# Redesigning a minibinder against a Lichtheimia globin

The target is a globin domain-containing protein from Lichtheimia.

Target sequence: MSTTSVDLLRRKKFTRTTSSPKQPTDEQIELVRSSWERVSELRQESDSAAISPAHAFGLAFYDALFALEPETRLLFNNIFPQARALTGMISCLTRAPAAVTAATTVQQLQQLGSRHAQYNVHPDHLALVGPAFVSALKQRLGTEYTPDIGDAWLSAHAFAAHHMRIGLVTQLAWDGRGHHSTSATCTIQ

Starting minibinder: MSEERKRRLRRLAQILIRLFTIFFYSFAYVFGGSISDEFFEEAQKEFSSFIKSIQDNVKKILK

Co-folded model of the target and the binder:
């Protein structure tokens, strides 16, 4: 009977921008960085010797996702390479230099949103990924997990998603005003 | 597989891809690398390949 998370995420396009989520504090950013370092190092006795701790996080994330929305399991053929790919992307990003300023970072997030308009990022989409991510953190960190770590990650996700959506909405408005009114151009046939 | 189920799985795949986009760029924010530099170009290629693997699997399931 339960309405799935997917149905709850279907919404009107382009609600107006609501109040901004709070920018994560420097302490929260440090919690995110240090907790990810620990997740990348912390091996559990049940881990396969062939799988890195970061890869094991990816598997835990997919397990949590499938528990929250079982039909998502049907979208994946083999979870091992998918989990490796996810953690590879994270590892790639964690080697980047720290941001120079908060204002520069916000502009970069908005540019990412505008460049990925086809992906239509919306803050409400965090309703599924956030809980799955925190569940994987709890599993992998064990007794090292604290609610402050979970809160720091959710704060970073909310802030990033908000600014990516601003970039997306701006790009779609730009395309709608300039592109549609001038795109009646194709008479080449 | 029914056409109704195929439509629901397509919607689910679209939502999931959007969630992974948020996930990917939340890490970009936290770790602060330049999005336009060659480092983020490499990360972008990994992300695109990851998304393509999901899309390919969805096509296989729904054919």
């Amino acid at each position: 009977m339960s309405t799935t998370s997917v149905d709850l995420l279907r919404r009107k396009k382009f609600t107006r921008t609501t109040s901004s989520p709070k920018q994560p504090t420097d302490e929260q950013i440090e919690l995110v960085r240090s907790s990810w370092e620990r997740v990348s190092e912390l091996r559990q006795e049940s881990d396969s010797a062939a799988i890195s701790p970061a890869h094991a996080f990816g598997l835990a994330f997919y397990d949590a996702l499938f528990a929250l929305e079982p039909e998502t399991r049907l979208l994946f053929n083999n979870i091992f390479p998918q989990a490796r790919a996810l953690t590879g992307m994270i590892s790639c990003l964690t080697r980047a230099p720290a941001a120079v300023t908060a204002a520069t970072t916000v502009q970069q997030l908005q540019q990412l949103g505008s460049r990925h308009a086809q992906y239509n990022v919306h803050p409400d989409h965090l309703a599924l990924v956030g809980p799955a991510f925190v569940s994987a953190l709890k599993q992998r960190l064990g007794t090292e997990y604290t609610p402050d770590i979970g809160d720091a990650w959710l704060s970073a996700h909310a802030f990033a998603a908000h600014h990516m959506r601003i970039g997306l909405v701006t790009q779609l408005a730009w395309d709608g005003r300039g592109h549609h009114s001038t795109s009646a151009t194709c008479t080449i046939q | 597989m029914s056409e109704e189920r195929k439509r629901r799985l397509r919607r689910l795949a679209q939502i999931l891809i959007r969630l992974f986009t948020i996930f990917f760029y939340s890490f970009a924010y936290v770790f602060g690398g330049s999005i336009s530099d060659e480092f983020f170009e490499e990360a972008q290629k990994e992300f695109s390949s990851f998304i393509k693997s999901i899309q390919d699997n969805v096509k296989k399931i729904l054919k």

All structures and outcomes here are computed predictions, and none has been tested by experiment.

## Round 1: R18F, F27D

Both swaps lie in the binder's first helix. Arg18 hydrogen-bonds to the backbone of target Tyr119, while Phe27 rests against target Ile90, Phe133 and Trp153.

The variant ranks lower, so the starting design remains the template, our running best. Phe18 meets target His116, Val121 and Met164 but has no hydrogen bond, and Asp27 only grazes its surroundings. Putting a carboxylate among hydrophobic side chains is probably costly, though either swap could contribute.

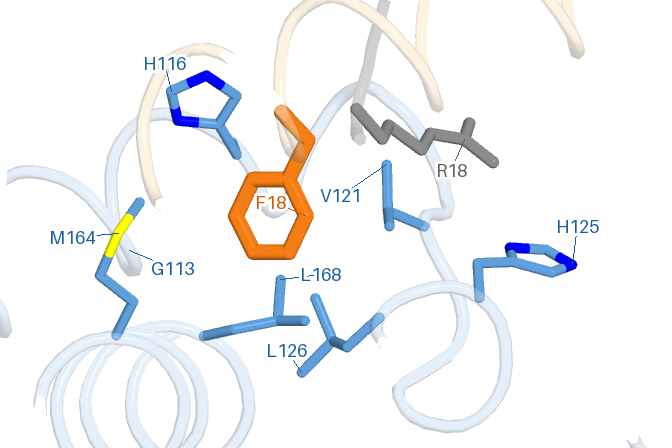
R18F near target His116, Val121 and Met164, with the old side chain gray, the new one orange and target residues blue. Dashes in these pictures mark polar contacts in a single prediction; the text counts only contacts that most of the models share.

## Round 2: V30L, F31K, N57V

Late in helix 1, binder Val30 touches target Val32, and Phe31 touches Trp36, Leu93 and Thr94; both hydrogen-bond through their backbones to target Arg33. In helix 2, Asn57 bonds to the backbone of target Leu75.

The result is a predicted loss. Leu30 adds target Ala156 and Lys31 bonds to the backbone of Thr94 and Ala96, but the bonds to Arg33 and Leu75 disappear. The new contacts apparently fail to repay the old ones.

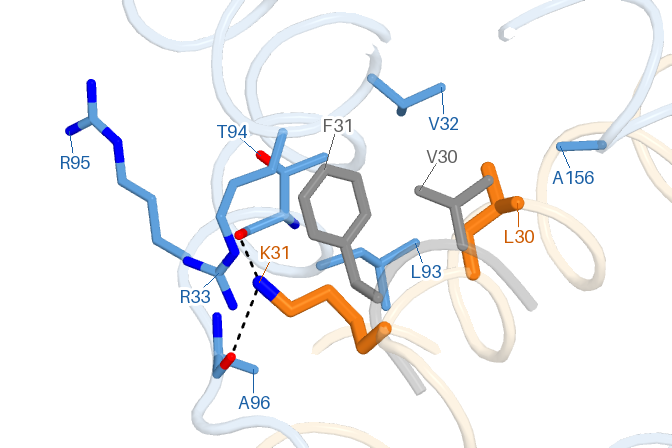
F31K and V30L with target Val32, Arg33, Leu93, Thr94, Ala96 and Ala156.

## Round 3: R11A, L12V, F20E

In helix 1, Arg11 has no steady partner, Leu12 lies against target Glu71, Thr72 and Leu75, and Phe20 against target Phe61, Tyr62 and Leu86.

Computed binding goes down, and no reliable pose emerges. A charge in the nonpolar site of binder Phe20 is a plausible culprit, but the swaps cannot be separated.

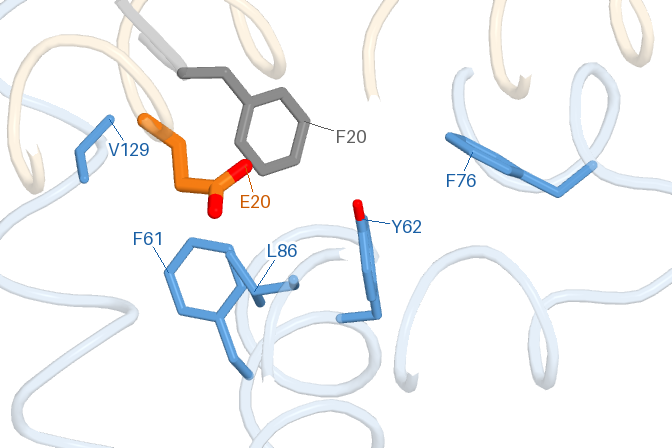
F20E with target Phe61, Tyr62 and Leu86.

## Round 4: R5T

Binder Arg5, near the start of helix 1, only brushes target Leu74.

The ranking is essentially unchanged, and the template stays. Thr5 makes no lasting contact, suggesting that this peripheral position contributes little here.

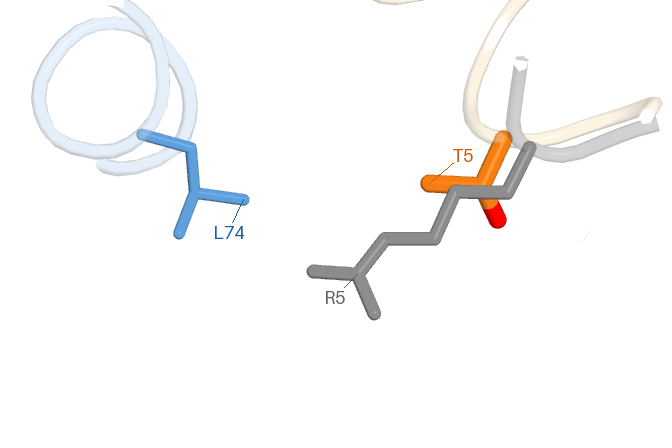
R5T beside target Leu74.

## Round 5: E46F

Binder Glu46, in helix 2, makes only glancing contact with target Met89.

This swap brings a large predicted gain and becomes the template. Phe46 lies across target Gln82, Ala85, Leu86 and Met89, a mostly nonpolar helical face that likely suits a ring much better than a carboxylate. The pose also shifts, bringing binder Phe20 against target Leu65 and Val129, so later rounds start from somewhat different contacts.

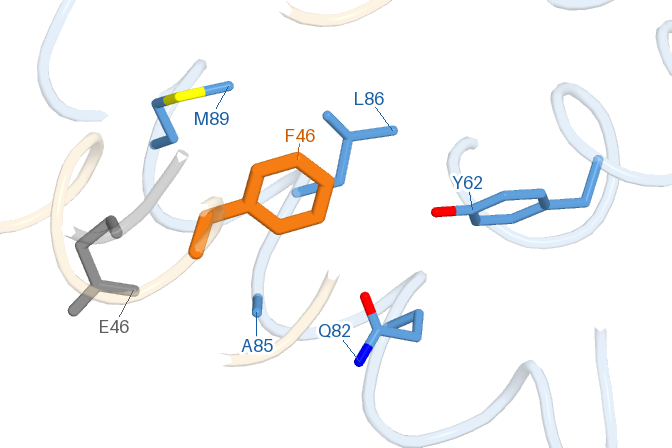
E46F with target Gln82, Ala85, Leu86 and Met89.

## Round 6: F24L, N57R

Phe24 in helix 1 now sits among target Phe61, Leu86, Met89, Ile90 and Phe133. Asn57 in helix 2 bonds to the backbone of target Leu74 and Leu75.

The pair is predicted to destabilize the complex substantially. In a shifted pose, Leu24 retains only Leu86 and Met89, and Arg57 keeps the bond to Leu74 but not to Leu75. An underfilled pocket may explain much of the loss.

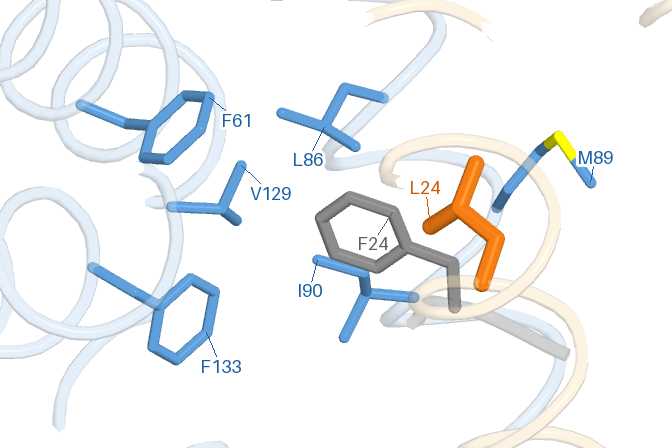
F24L among target Phe61, Leu86, Met89, Ile90 and Phe133.

## Round 7: L9M, L16S, R18E

Along helix 1, Leu9 touches target Leu74, Leu16 nestles against target Leu65, Thr72 and Phe76, and Arg18 bonds to the backbone of target His116.

This design ranks far below the template, and its pose moves. Met9 adds target Leu75, but Ser16 scarcely reaches the target and Glu18 loses the hydrogen bond. Serine is probably too small and polar to replace leucine, and glutamate cannot donate bonds as arginine does.

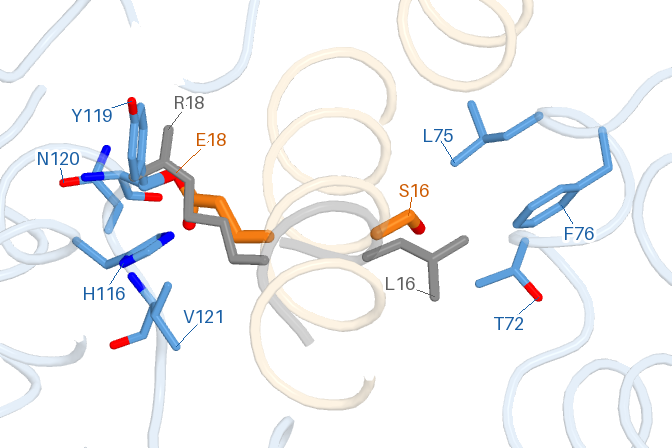
R18E and L16S with target Thr72, Leu75, Phe76, His116, Tyr119 and Val121.

## Round 8: F24I

Binder Phe24, the helix 1 ring enclosed by target Phe61, Leu86, Met89, Ile90 and Phe133, now changes alone.

Computed binding falls sharply. Of those partners, Ile24 keeps only Leu86. Like leucine in round 6, it is hydrophobic yet misses both target phenylalanines, which suggests that this pocket needs an aromatic ring's reach and shape.

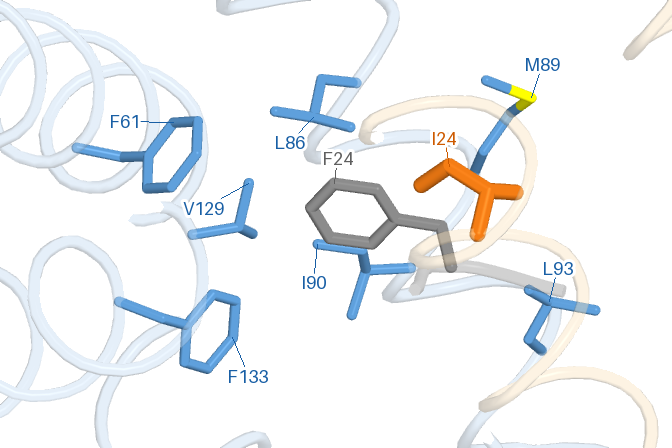
F24I with target Phe61, Leu86, Met89, Ile90 and Phe133.

## Round 9: L9F, F20Q, T21I

In helix 1, Leu9 contacts target Leu74, Phe20 contacts target Phe61, Tyr62, Leu65 and Val129, and Thr21 has no stable partner.

A large predicted loss follows. The pose shifts, with Phe9 adding target Glu71 and Leu75 and Ile21 reaching His116. Gln20 hydrogen-bonds to Tyr62 and touches Leu86, but leaves the ring's other partners. As in round 3, a polar residue at 20 accompanies a loss, possibly because hydrophobic packing is sacrificed.

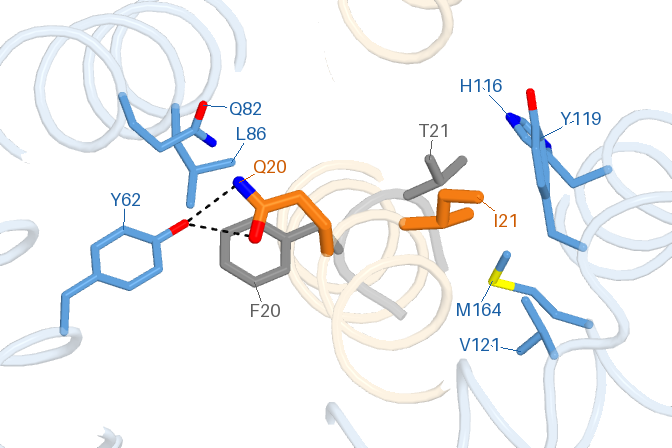
F20Q and T21I with target Tyr62, Leu86 and His116.

## Round 10: F23L, E42A

Phe23 in helix 1 contacts target Val129, Gly130, Phe133, Leu154 and His157. Glu42 in helix 2 lies along target Met89 and Cys92.

The variant ranks much lower, again with an altered pose. Leu23 keeps Val129 and Phe133 and adds Phe61 but loses the rest, while Ala42 falls out of contact. Both side chains shrink, so lost packing on either helix could be responsible.

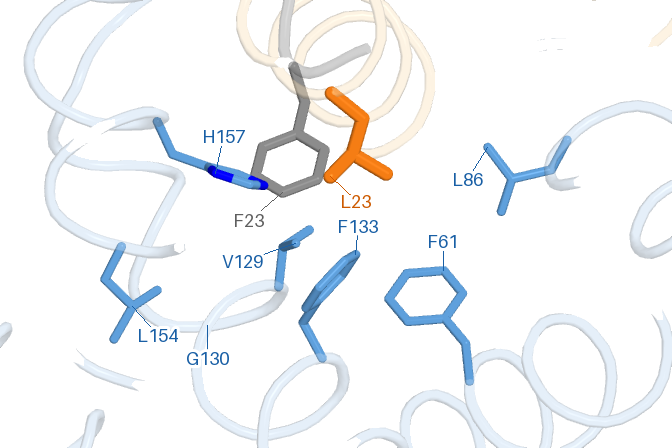
F23L with target Phe61, Val129, Phe133, Leu154 and His157.

## Round 11: F47E, N57F

In helix 2, Phe47 leans on target Met89, and Asn57 bonds to the backbone of target Leu74 and Leu75.

Computed binding drops steeply, and the binder cannot be placed with confidence. Glutamate may suit the nonpolar methionine poorly, and a phenyl ring cannot reproduce asparagine's hydrogen bonds, but these explanations rest on chemistry alone.

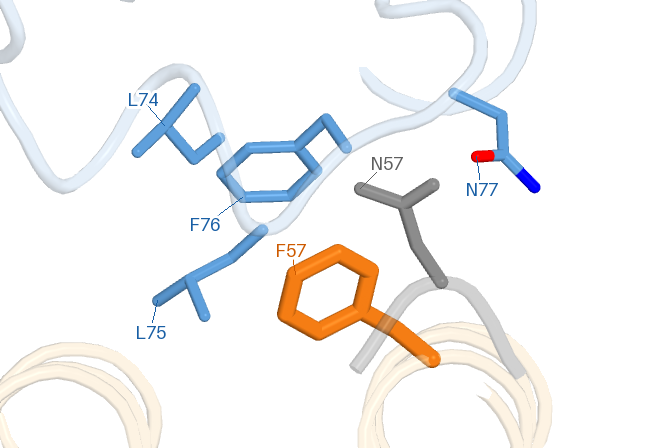
N57F with target Leu74, Leu75, Phe76 and Asn77.

## Round 12: A13V, Y29F

On helix 1, Ala13 touches target Leu75, and Tyr29 touches target Gln108 and Leu109.

The predicted loss is large, with no trustworthy pose. The known contacts do not explain so strong a response to such conservative swaps. Valine might crowd Leu75 or weaken the binder's helix, or the tyrosine hydroxyl might matter.

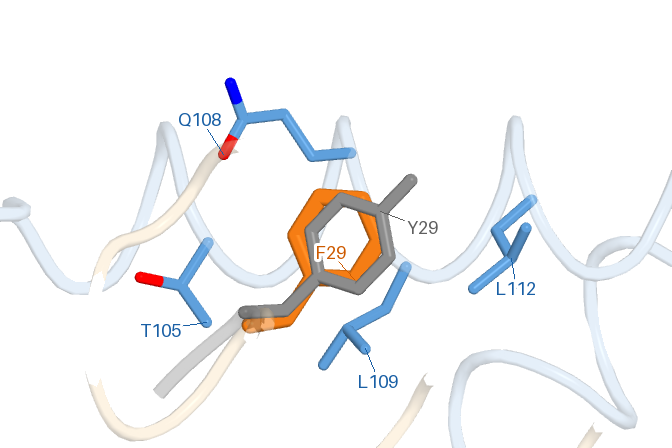
Y29F with target Thr105, Gln108, Leu109 and Leu112.

## Round 13: I22V, F40N

Ile22 in helix 1 contacts target His116, Leu126 and Met164. Phe40 in helix 2 has no steady target contact in this template.

The variant ranks higher, and both swaps carry forward. Val22 keeps only Met164, and Asn40 stays off the interface, so their own contacts do not explain the gain. Helix 1 may settle better, since binder Leu19 now reaches target Val129 and binder Phe27 reaches Phe133.

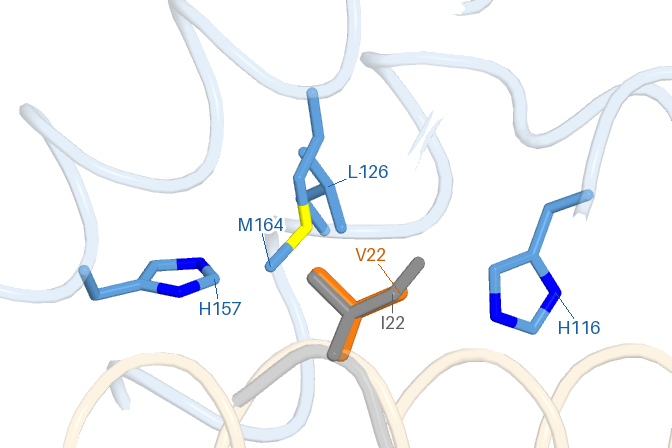
I22V with target His116, Leu126, His157 and Met164.

## Round 14: L19E, F31L, G33S

In helix 1, Leu19 touches target His125, Leu126 and Val129, while Phe31 touches target Pro24, Ile29, Val32, Trp153 and Ala156. Gly33, in the binder's loop, skims target Ala98 and Val100.

Together the swaps are predicted to stabilize the complex, giving a new template. Glu19 hydrogen-bonds to the backbone of target Ala127, Leu128 and Val129, where a loop enters a helix. Such sites often expose backbone NH groups, which could explain why a carboxylate fits.

Leu31 contacts target Ile29 and Leu93 and forms a backbone bond with Ala98, while Ser33 bonds to the backbone of Leu93. These bonds may secure the binder's turn, although no single swap can be credited.

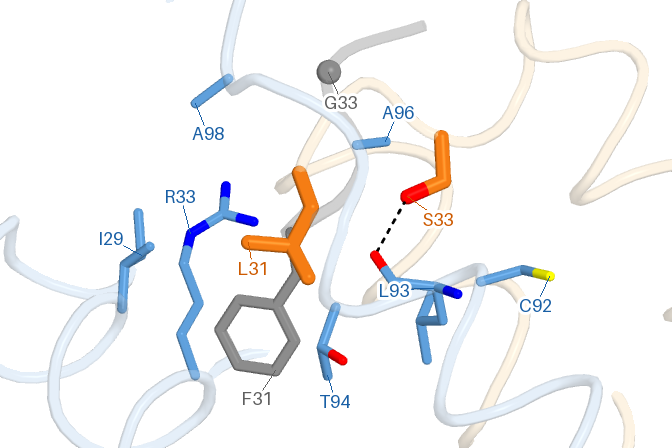
F31L and G33S with target Ile29, Leu93 and Ala98.

## Round 15: L31F, S33K

Binder Leu31, ending helix 1, touches target Ile29 and Leu93 and bonds to Ala98. Ser33 in the loop bonds to the backbone of target Leu93.

The design ranks far lower. Phe31 keeps Ile29 and Leu93, adds Val32 and moves its backbone bond to Ala99, while Lys33 merely grazes Ala99 and Val100. Earlier templates accommodated Phe31, so losing serine's short hydrogen bond is a reasonable, unproven suspect.

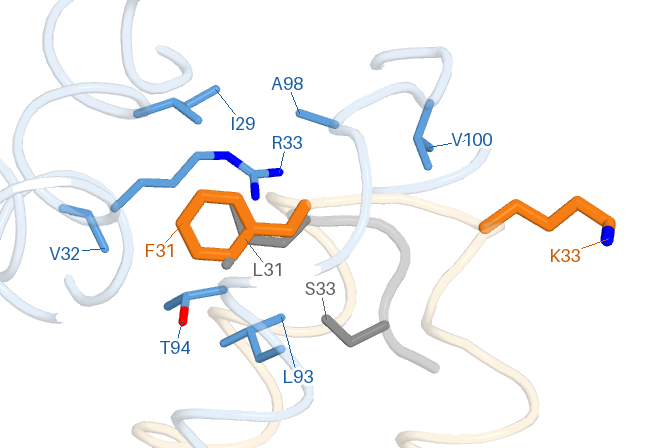
L31F and S33K with target Ile29, Val32, Leu93 and Val100.

## Round 16: F27L

Phe27 in helix 1 now lies against target Val32, Leu93, Trp153 and Ala156.

Computed binding holds about level, and the template keeps phenylalanine. Leu27 preserves all those contacts except Val32. Taken with the aspartate in round 1, this suggests that position 27 needs hydrophobic bulk but, unlike position 24, can do without a ring.

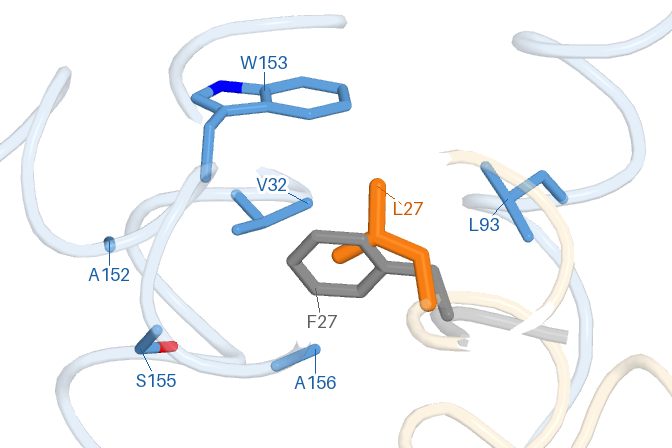
F27L with target Val32, Leu93, Trp153 and Ala156.

## Round 17: A43D

Binder Ala43, in helix 2, sits against target Met89.

This swap is predicted to destabilize the complex strongly. The pose shifts, Asp43 ends up beside target Cys92 and Leu93, and binder Phe20 loses target Leu65. A larger, charged side chain probably fits poorly against this nonpolar face.

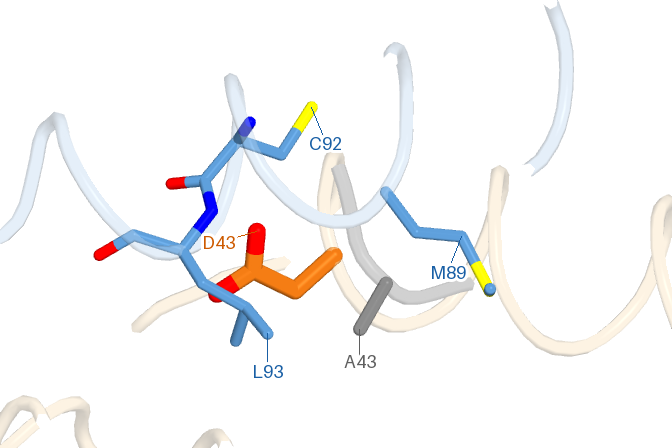
A43D with target Met89, Cys92 and Leu93, showing the old binder laid onto the new pose.

## The final design

The best design is the round 14 template, carrying L19E, I22V, F31L, G33S, F40N and E46F. It ranks far above the start, and its interface is predicted with confidence.

Final sequence: MSEERKRRLRRLAQILIREFTVFFYSFAYVLGSSISDEFNEEAQKFFSSFIKSIQDNVKKILK

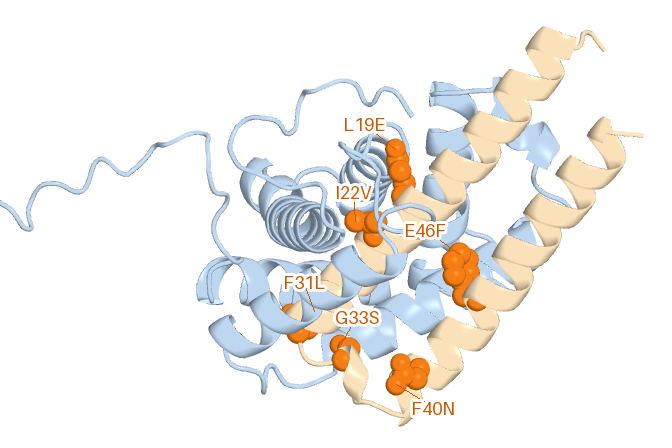
The final complex, with the target pale blue, the binder pale orange and side chains that differ from the start as orange spheres.

## What this target wants

The predictions favor a hydrophobic core supplied by both binder helices. The clearest evidence supports phenylalanine at 46, covering target Ala85, Leu86 and Met89, and at 24, reaching Ile90 and Phe133. Position 27, against target Leu93 and Trp153, accepts phenylalanine or leucine, while 43 appears to suit a small nonpolar residue. Combined swaps lend weaker support to keeping binder Leu16, Phe20, Phe23 and Phe47.

Around that core, the predictions favor polar side chains that bond to target backbone: Glu19 at Ala127 through Val129, Ser33 at Leu93, and Asn57 at Leu75. None of these was changed alone.

The models argue against charged or polar replacements in the hydrophobic core, smaller aliphatic residues at 24, and aspartate at 43. Charge appears most useful where the target offers it a partner.